The target is a lipoprotein from Gammaproteobacteria, possibly just one domain of it. Its binding site spans a sheet of strands, the adjoining loops and a helix near the C-terminus.

Target sequence: MFKFSTLFFVFFFLGCSSEPKEDLTNVFGIHIGKAVPDVYLKTRTEEYPTRIISLDVKENDELNVFNSFIIQIIESNKAVYSIIAEKKYVSANDCNAAFQDLYLLLNEKYEHLKQTRELNVDGKVISADDGYKSSNGKYHLRFGCSIDDEGANNLNLTLWDVELKIEVDNLWSKFTANK

Starting design, a 73-residue minibinder: MKEKLTPTQRAAIRLLRLNARKRKKFPFDPEKGTVTLTADGKAVKLKVVSGDYIALPGGYELRVEKDYVLLRR

In silico complex, binder last:
Amino acid sequence: MFKFSTLFFVFFFLGCSSEPKEDLTNVFGIHIGKAVPDVYLKTRTEEYPTRIISLDVKENDELNVFNSFIIQIIESNKAVYSIIAEKKYVSANDCNAAFQDLYLLLNEKYEHLKQTRELNVDGKVISADDGYKSSNGKYHLRFGCSIDDEGANNLNLTLWDVELKIEVDNLWSKFTANK
Amino acid sequence: MKEKLTPTQRAAIRLLRLNARKRKKFPFDPEKGTVTLTADGKAVKLKVVSGDYIALPGGYELRVEKDYVLLRR
């Protein structure tokens, strides 16, 4: 009887959070850990050891929290090691509300990494985020609100493959040493 | 309504982006949690509360090491 009531409450929340827009490892056919599809390389400008691909999505897709994406790849094999998702808000209140909604969704799938991180200038927080990891530790994720130099608030989320990010750090170390 | 920024705060945000494009390292004071960014003779002090990475708009990041920070994209 007690477990049935608790299970009903949990199922209600899980049902609400099972919307398709929650899949952050698969963005428009782009999968972390796999080569980015050739269609996204059409106007190819190689950039070693890593390349950035920017994608903007039309605002009328109500299934997406984010409408600007930055895909980071290892140039040599085109493997996606990081996906960055952003949404610009005019006000801090709107960004904070969206942050709280995302926080509720992420707590169901990811383990919170203990502490908020922030960057401060003259008493003003200009960037703050929370860190998370997947249950198997393969993916790390950070998200929060930050302020650009025009005063607009960005909700930003960065998801990355931990092992590929270490490989990227090594590639950049070698690349910089050879200069 | 957009945030009202002081000239120092606006300069700090611009310096973060500029120095991250150049993948610059700056000394970090781990006891005070501060880093000073410089560009074109201007200096701006930032406080980093904690953590190894702080994500910034546009895919930039600030990575904290023991006694320096690395700004990069």

All structures and binding effects here are model predictions, and experiments might show something different. Each variant makes substitutions in the binder and is compared with the baseline, the best design so far.

## Variant 1: E3L/T8L

What do leucines at positions 3 and 8 do?

Prediction: Binding is about unchanged, so the baseline stays. Glu3's salt bridge to the target's Lys124 disappears, but Leu3 still touches Ile147 and keeps the backbone hydrogen bond to Gly151. Position 8 only grazes the target either way.

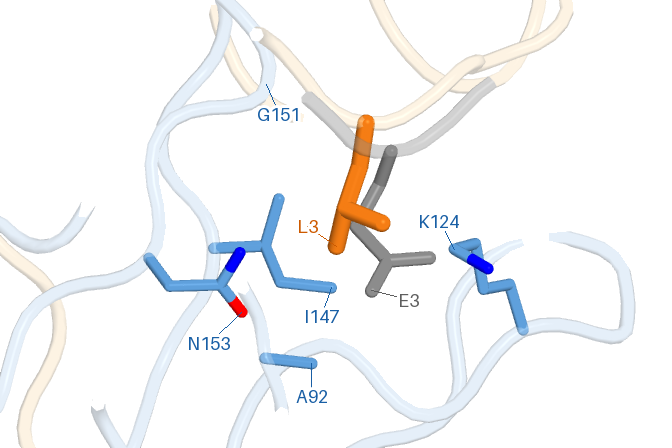
E3L near the target's Lys124, Ile147 and Gly151, with the old side chain gray, the new one orange and target residues blue. Only one of the repeated predictions is pictured each time, with dashes for its possible hydrogen bonds; some don't hold up in repeat predictions, and the text doesn't count them.

## Variant 2: I13V

Does trimming a helix isoleucine to valine matter?

Prediction: Predicted affinity is lower. Val13 meets the same target residues, Ile126, Asp148 and Asp149, so the contacts offer little explanation. The smaller side chain may fill the space less snugly.

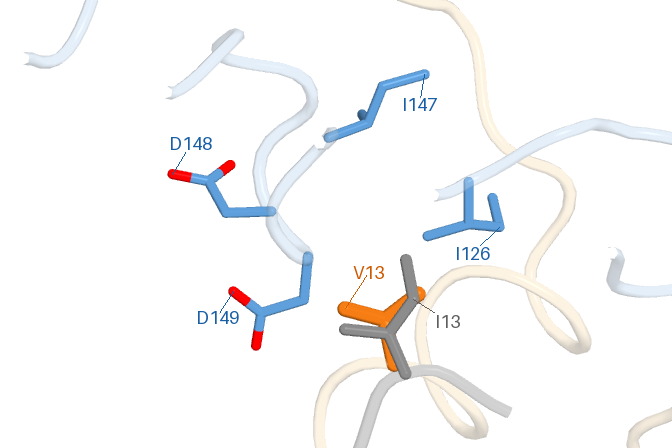
I13V beside the target's Ile126, Asp148 and Asp149.

## Variant 3: R23Y/R73F

What if two loop arginines become aromatic?

Prediction: The variant ties in silico and is not kept. Tyr23 exchanges the target's Trp172 for Tyr48, Phe175, Thr176 and Lys179. Phe73 stays against Ile52, reaches Tyr48 and bonds through its backbone to Thr50. Broader contact brings no net benefit here.

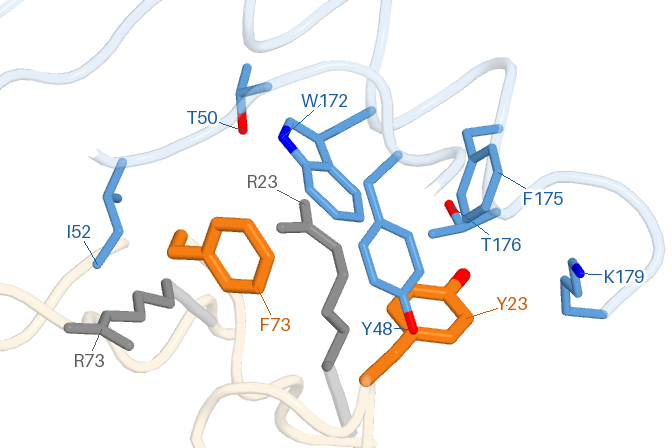
R23Y/R73F with the target's Tyr48, Ile52, Trp172 and Phe175.

## Variant 4: K2I/A12L

How do greasier residues fare at positions 2 and 12?

Prediction: They underperform in silico. Ile2 still touches the target's Gly151 and adds a backbone hydrogen bond to Val90, while Leu12 rests on Val121 as alanine does. These contacts don't account for the loss.

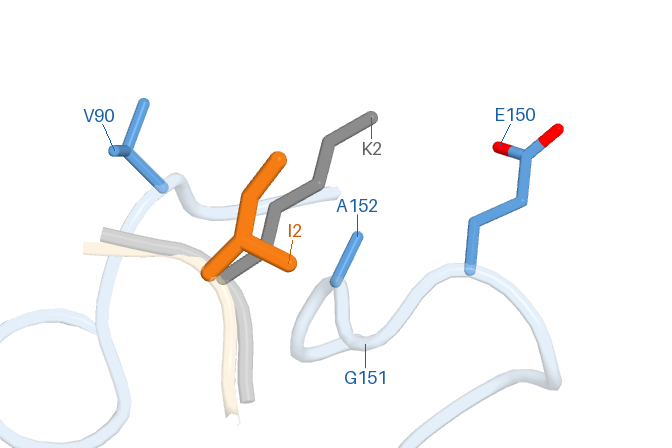
K2I near the target's Val90 and Gly151.

## Variant 5: M1Q/K2L/L62H

What about changing the N-terminus and putting histidine in the fourth strand?

Prediction: A large predicted loss, with no reliable bound arrangement. In the baseline, Lys2 touches the target's Gly151, while Met1 and Leu62 hardly reach the target. Leu62 might support the binder's fold, but the substitutions cannot be judged separately.

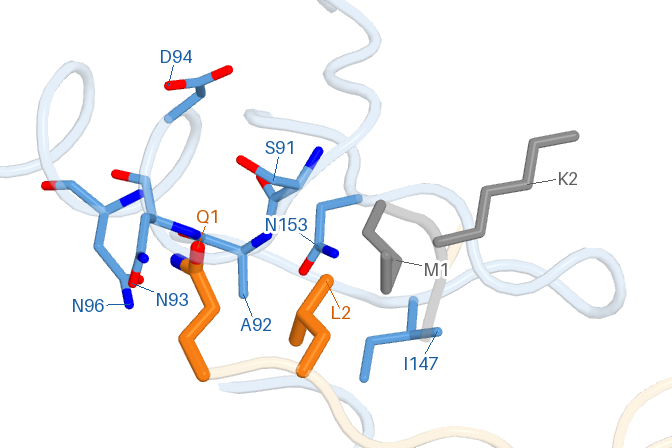
M1Q/K2L overlaid on the baseline pose, near the target's Ser91, Ala92 and Ile147.

## Variant 6: G58H/L62T

What happens with histidine in a glycine loop and threonine at position 62?

Prediction: The pair is predicted to impair binding severely. Gly58's backbone bond to the target's Glu86 goes, and Thr62 finds no stable partner. The binder shifts, losing backbone pairing with the target's Glu118 and Asn120. Loop crowding or the missing leucine could be responsible.

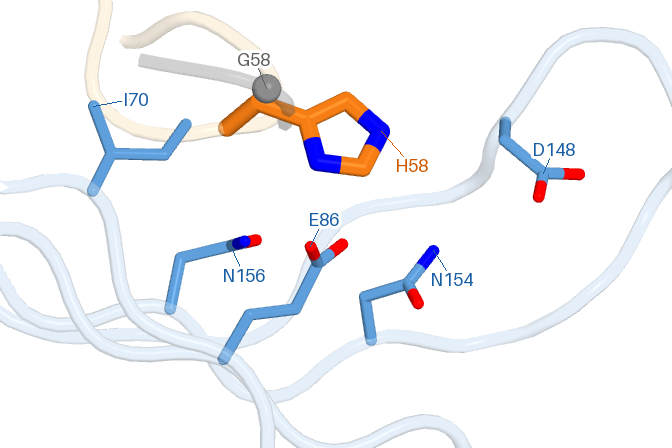
G58H near the target's Glu86, Asp148 and Asn154.

## Variant 7: L46N

What does asparagine do in the second strand?

Prediction: Predicted affinity is far lower, and the binder has no clear placement. Leu46 lies against the target's Leu119 and Val121, beside the backbone pairing. A polar amide probably suits that oily patch poorly.

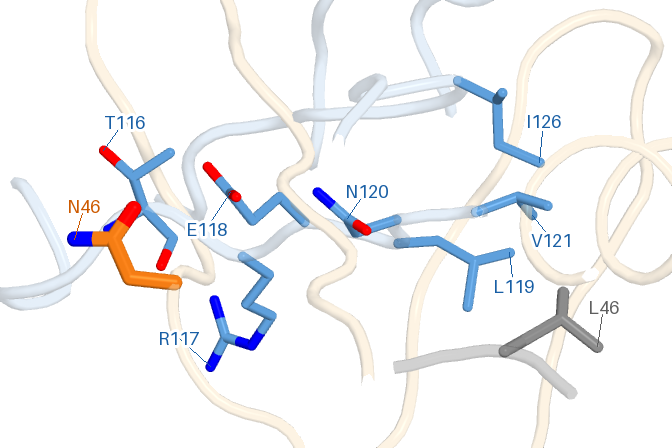
L46N overlaid on the baseline pose, beside the target's Leu119 and Val121.

## Variant 8: R23K

Does swapping one positive residue for another matter?

Prediction: Lysine outperforms arginine in silico and enters the baseline. Arg23 touches only the target's Trp172. Lys23 adds Phe175, a salt bridge to Glu47 and a hydrogen bond to Tyr48's backbone. Its slimmer tip may fit more easily among these groups.

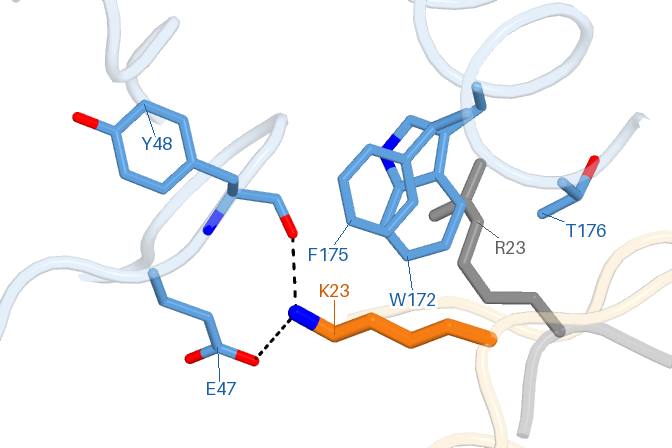
R23K with the target's Glu47, Tyr48, Trp172 and Phe175.

## Variant 9: D52E/A55F

What follows from a longer acid at position 52 and a ring at 55?

Prediction: A predicted gain, and both substitutions carry forward. Glu52 keeps the salt bridge to the target's Arg117 and now lies against it too. Phe55 retains the backbone bond to Ser127 while covering Arg142, Thr158 and Trp160, surface that alanine cannot reach. Either change could contribute.

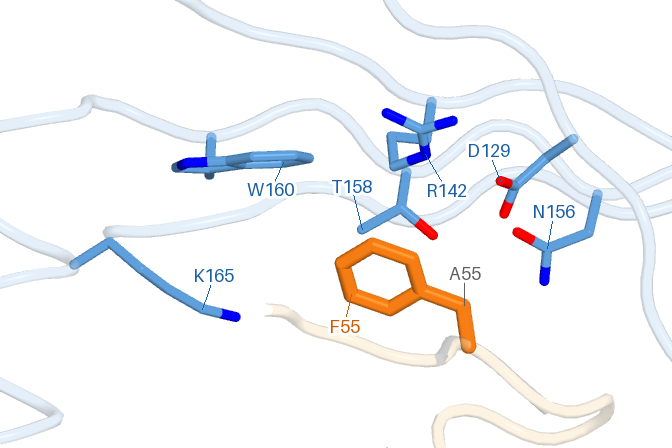
A55F with the target's Arg142, Thr158 and Trp160.

## Variant 10: R14F

How does phenylalanine compare with arginine on the helix?

Prediction: It underperforms badly in silico. Phe14 still touches the target's Asp149 but cannot form Arg14's salt bridge. Putting a nonpolar ring beside that carboxylate is likely costly.

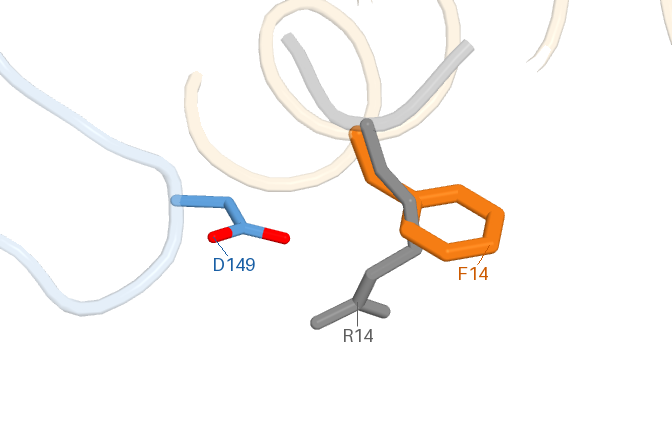
R14F beside the target's Asp149.

## Variant 11: K23R

What does arginine do at position 23 in the current baseline?

Prediction: Predicted affinity falls, so lysine stays. Arg23 touches just the target's Trp172, giving up Phe175 and the bond to Tyr48's backbone. The preference for lysine thus holds in both backgrounds.

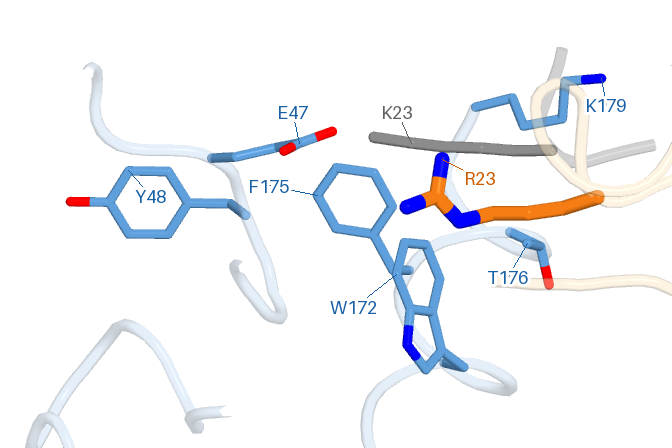
K23R near the target's Tyr48, Trp172 and Phe175.

## Variant 12: P57V

What if a loop proline becomes valine?

Prediction: The predicted loss is large. Pro57 nestles against the target's Ser146, Ile147, Asp148 and Asn154, whereas Val57 ends up at Leu119. The binder's Glu52 also loses its salt bridge to the target's Arg117. Proline's rigidity may hold this region in place.

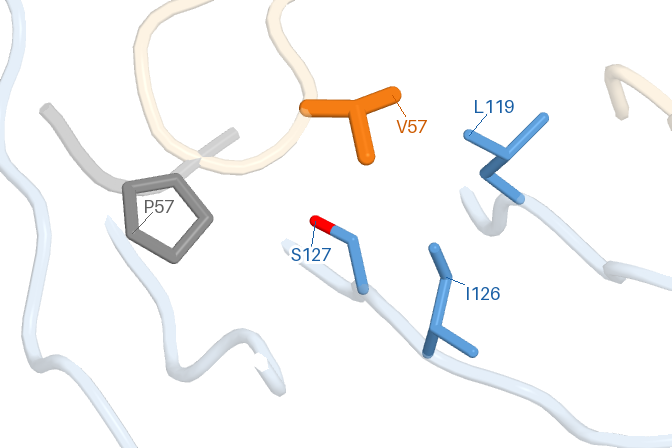
P57V with the baseline overlaid on the variant's pose, near the target's Leu119, Ile126 and Ser127.

## Variant 13: K2E/K45I/Y53F

What comes of replacing two lysines and removing a tyrosine hydroxyl?

Prediction: The combination is predicted to impair binding and is dropped. Glu2 loses Lys2's contacts with the target's Val90 backbone and Gly151, while Ile45 gains backbone pairing with Asp122. Phe53 stays on Trp160 and bonds through its backbone to Arg117, but surrenders Lys165 and the hydrogen bond to Asp169.

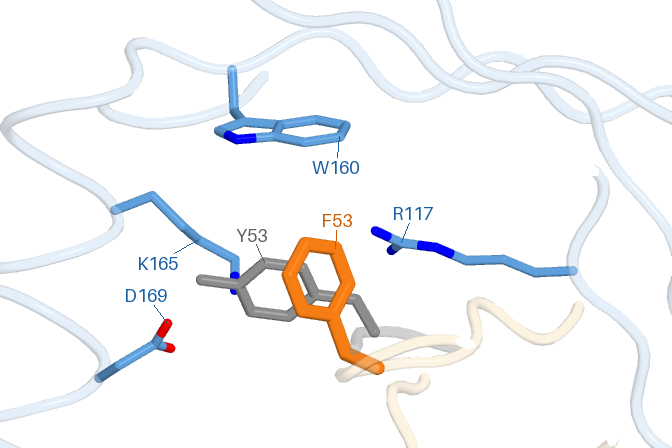
Y53F with the target's Arg117, Trp160, Lys165 and Asp169.

## Variant 14: K2E/G51E/Y53F

And if K2E and Y53F come with glutamate at position 51 instead?

Prediction: This set is predicted to improve binding and becomes the baseline. Phe53 lies against the target's Arg117 and Trp160, and the binder's Lys45 and Lys47 pair their backbones with Asp122 and Asn120. Glu2 only brushes the target, and Glu51, like Gly51, has no lasting contact. The contrast with variant 13 points to adding Glu51, keeping Lys45 or both, though the contacts don't show why.

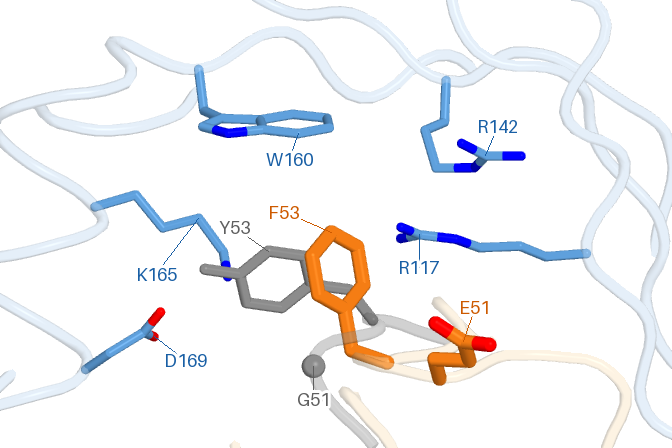
G51E/Y53F near the target's Arg117, Arg142 and Trp160.

## Variant 15: L46Y/F55Q

How do tyrosine at position 46 and glutamine at 55 fare?

Prediction: Predicted affinity drops sharply, and no dependable complex emerges. Tyrosine may be too bulky for Leu46's place on the target's Leu119 and Val121, and glutamine lacks the ring that covers Trp160. Either could explain the loss.

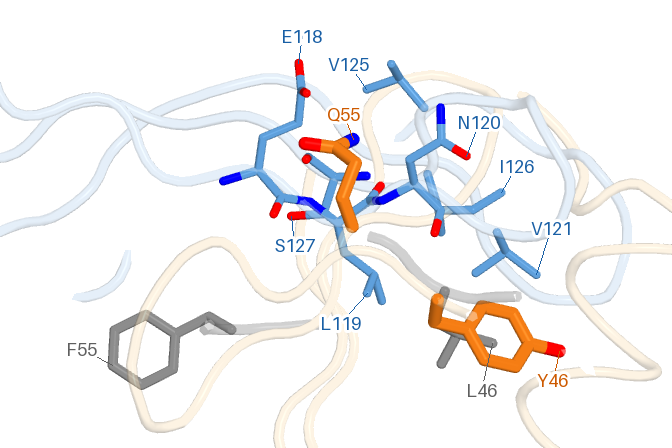
L46Y/F55Q overlaid on the baseline pose, near the target's Leu119, Val121 and Ser127.

## What this target wants

The best design is variant 14, which carries K2E/R23K/G51E/D52E/Y53F/A55F. It far outperforms the starting design in silico, with a confidently predicted interface.

Final sequence: MEEKLTPTQRAAIRLLRLNARKKKKFPFDPEKGTVTLTADGKAVKLKVVSEEFIFLPGGYELRVEKDYVLLRR

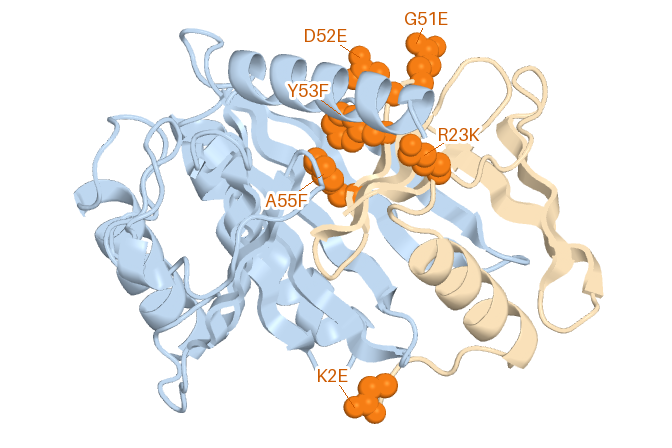
The final complex, with the target pale blue, the binder pale orange and side chains that differ from the start as orange spheres.

The predictions favor a binder strand whose backbone, at positions 45, 47 and 49, pairs with the target's Asp122, Asn120 and Glu118. Alongside it, they favor Leu46 on the target's Leu119 and Val121, and isoleucine over valine at position 13.

Charge matters in specific places: the binder's Arg14 and Arg17 meet the target's Asp149, and Glu52 meets Arg117. Lysine is preferred to arginine at position 23, near the target's Phe175. The binder's Phe53 and Phe55 cover Trp160, though neither was tested alone.

The predictions argue against asparagine at position 46, phenylalanine at 14 and valine in place of Pro57. Gly58 and Leu62 are also safest left alone, although that evidence comes only from combined substitutions.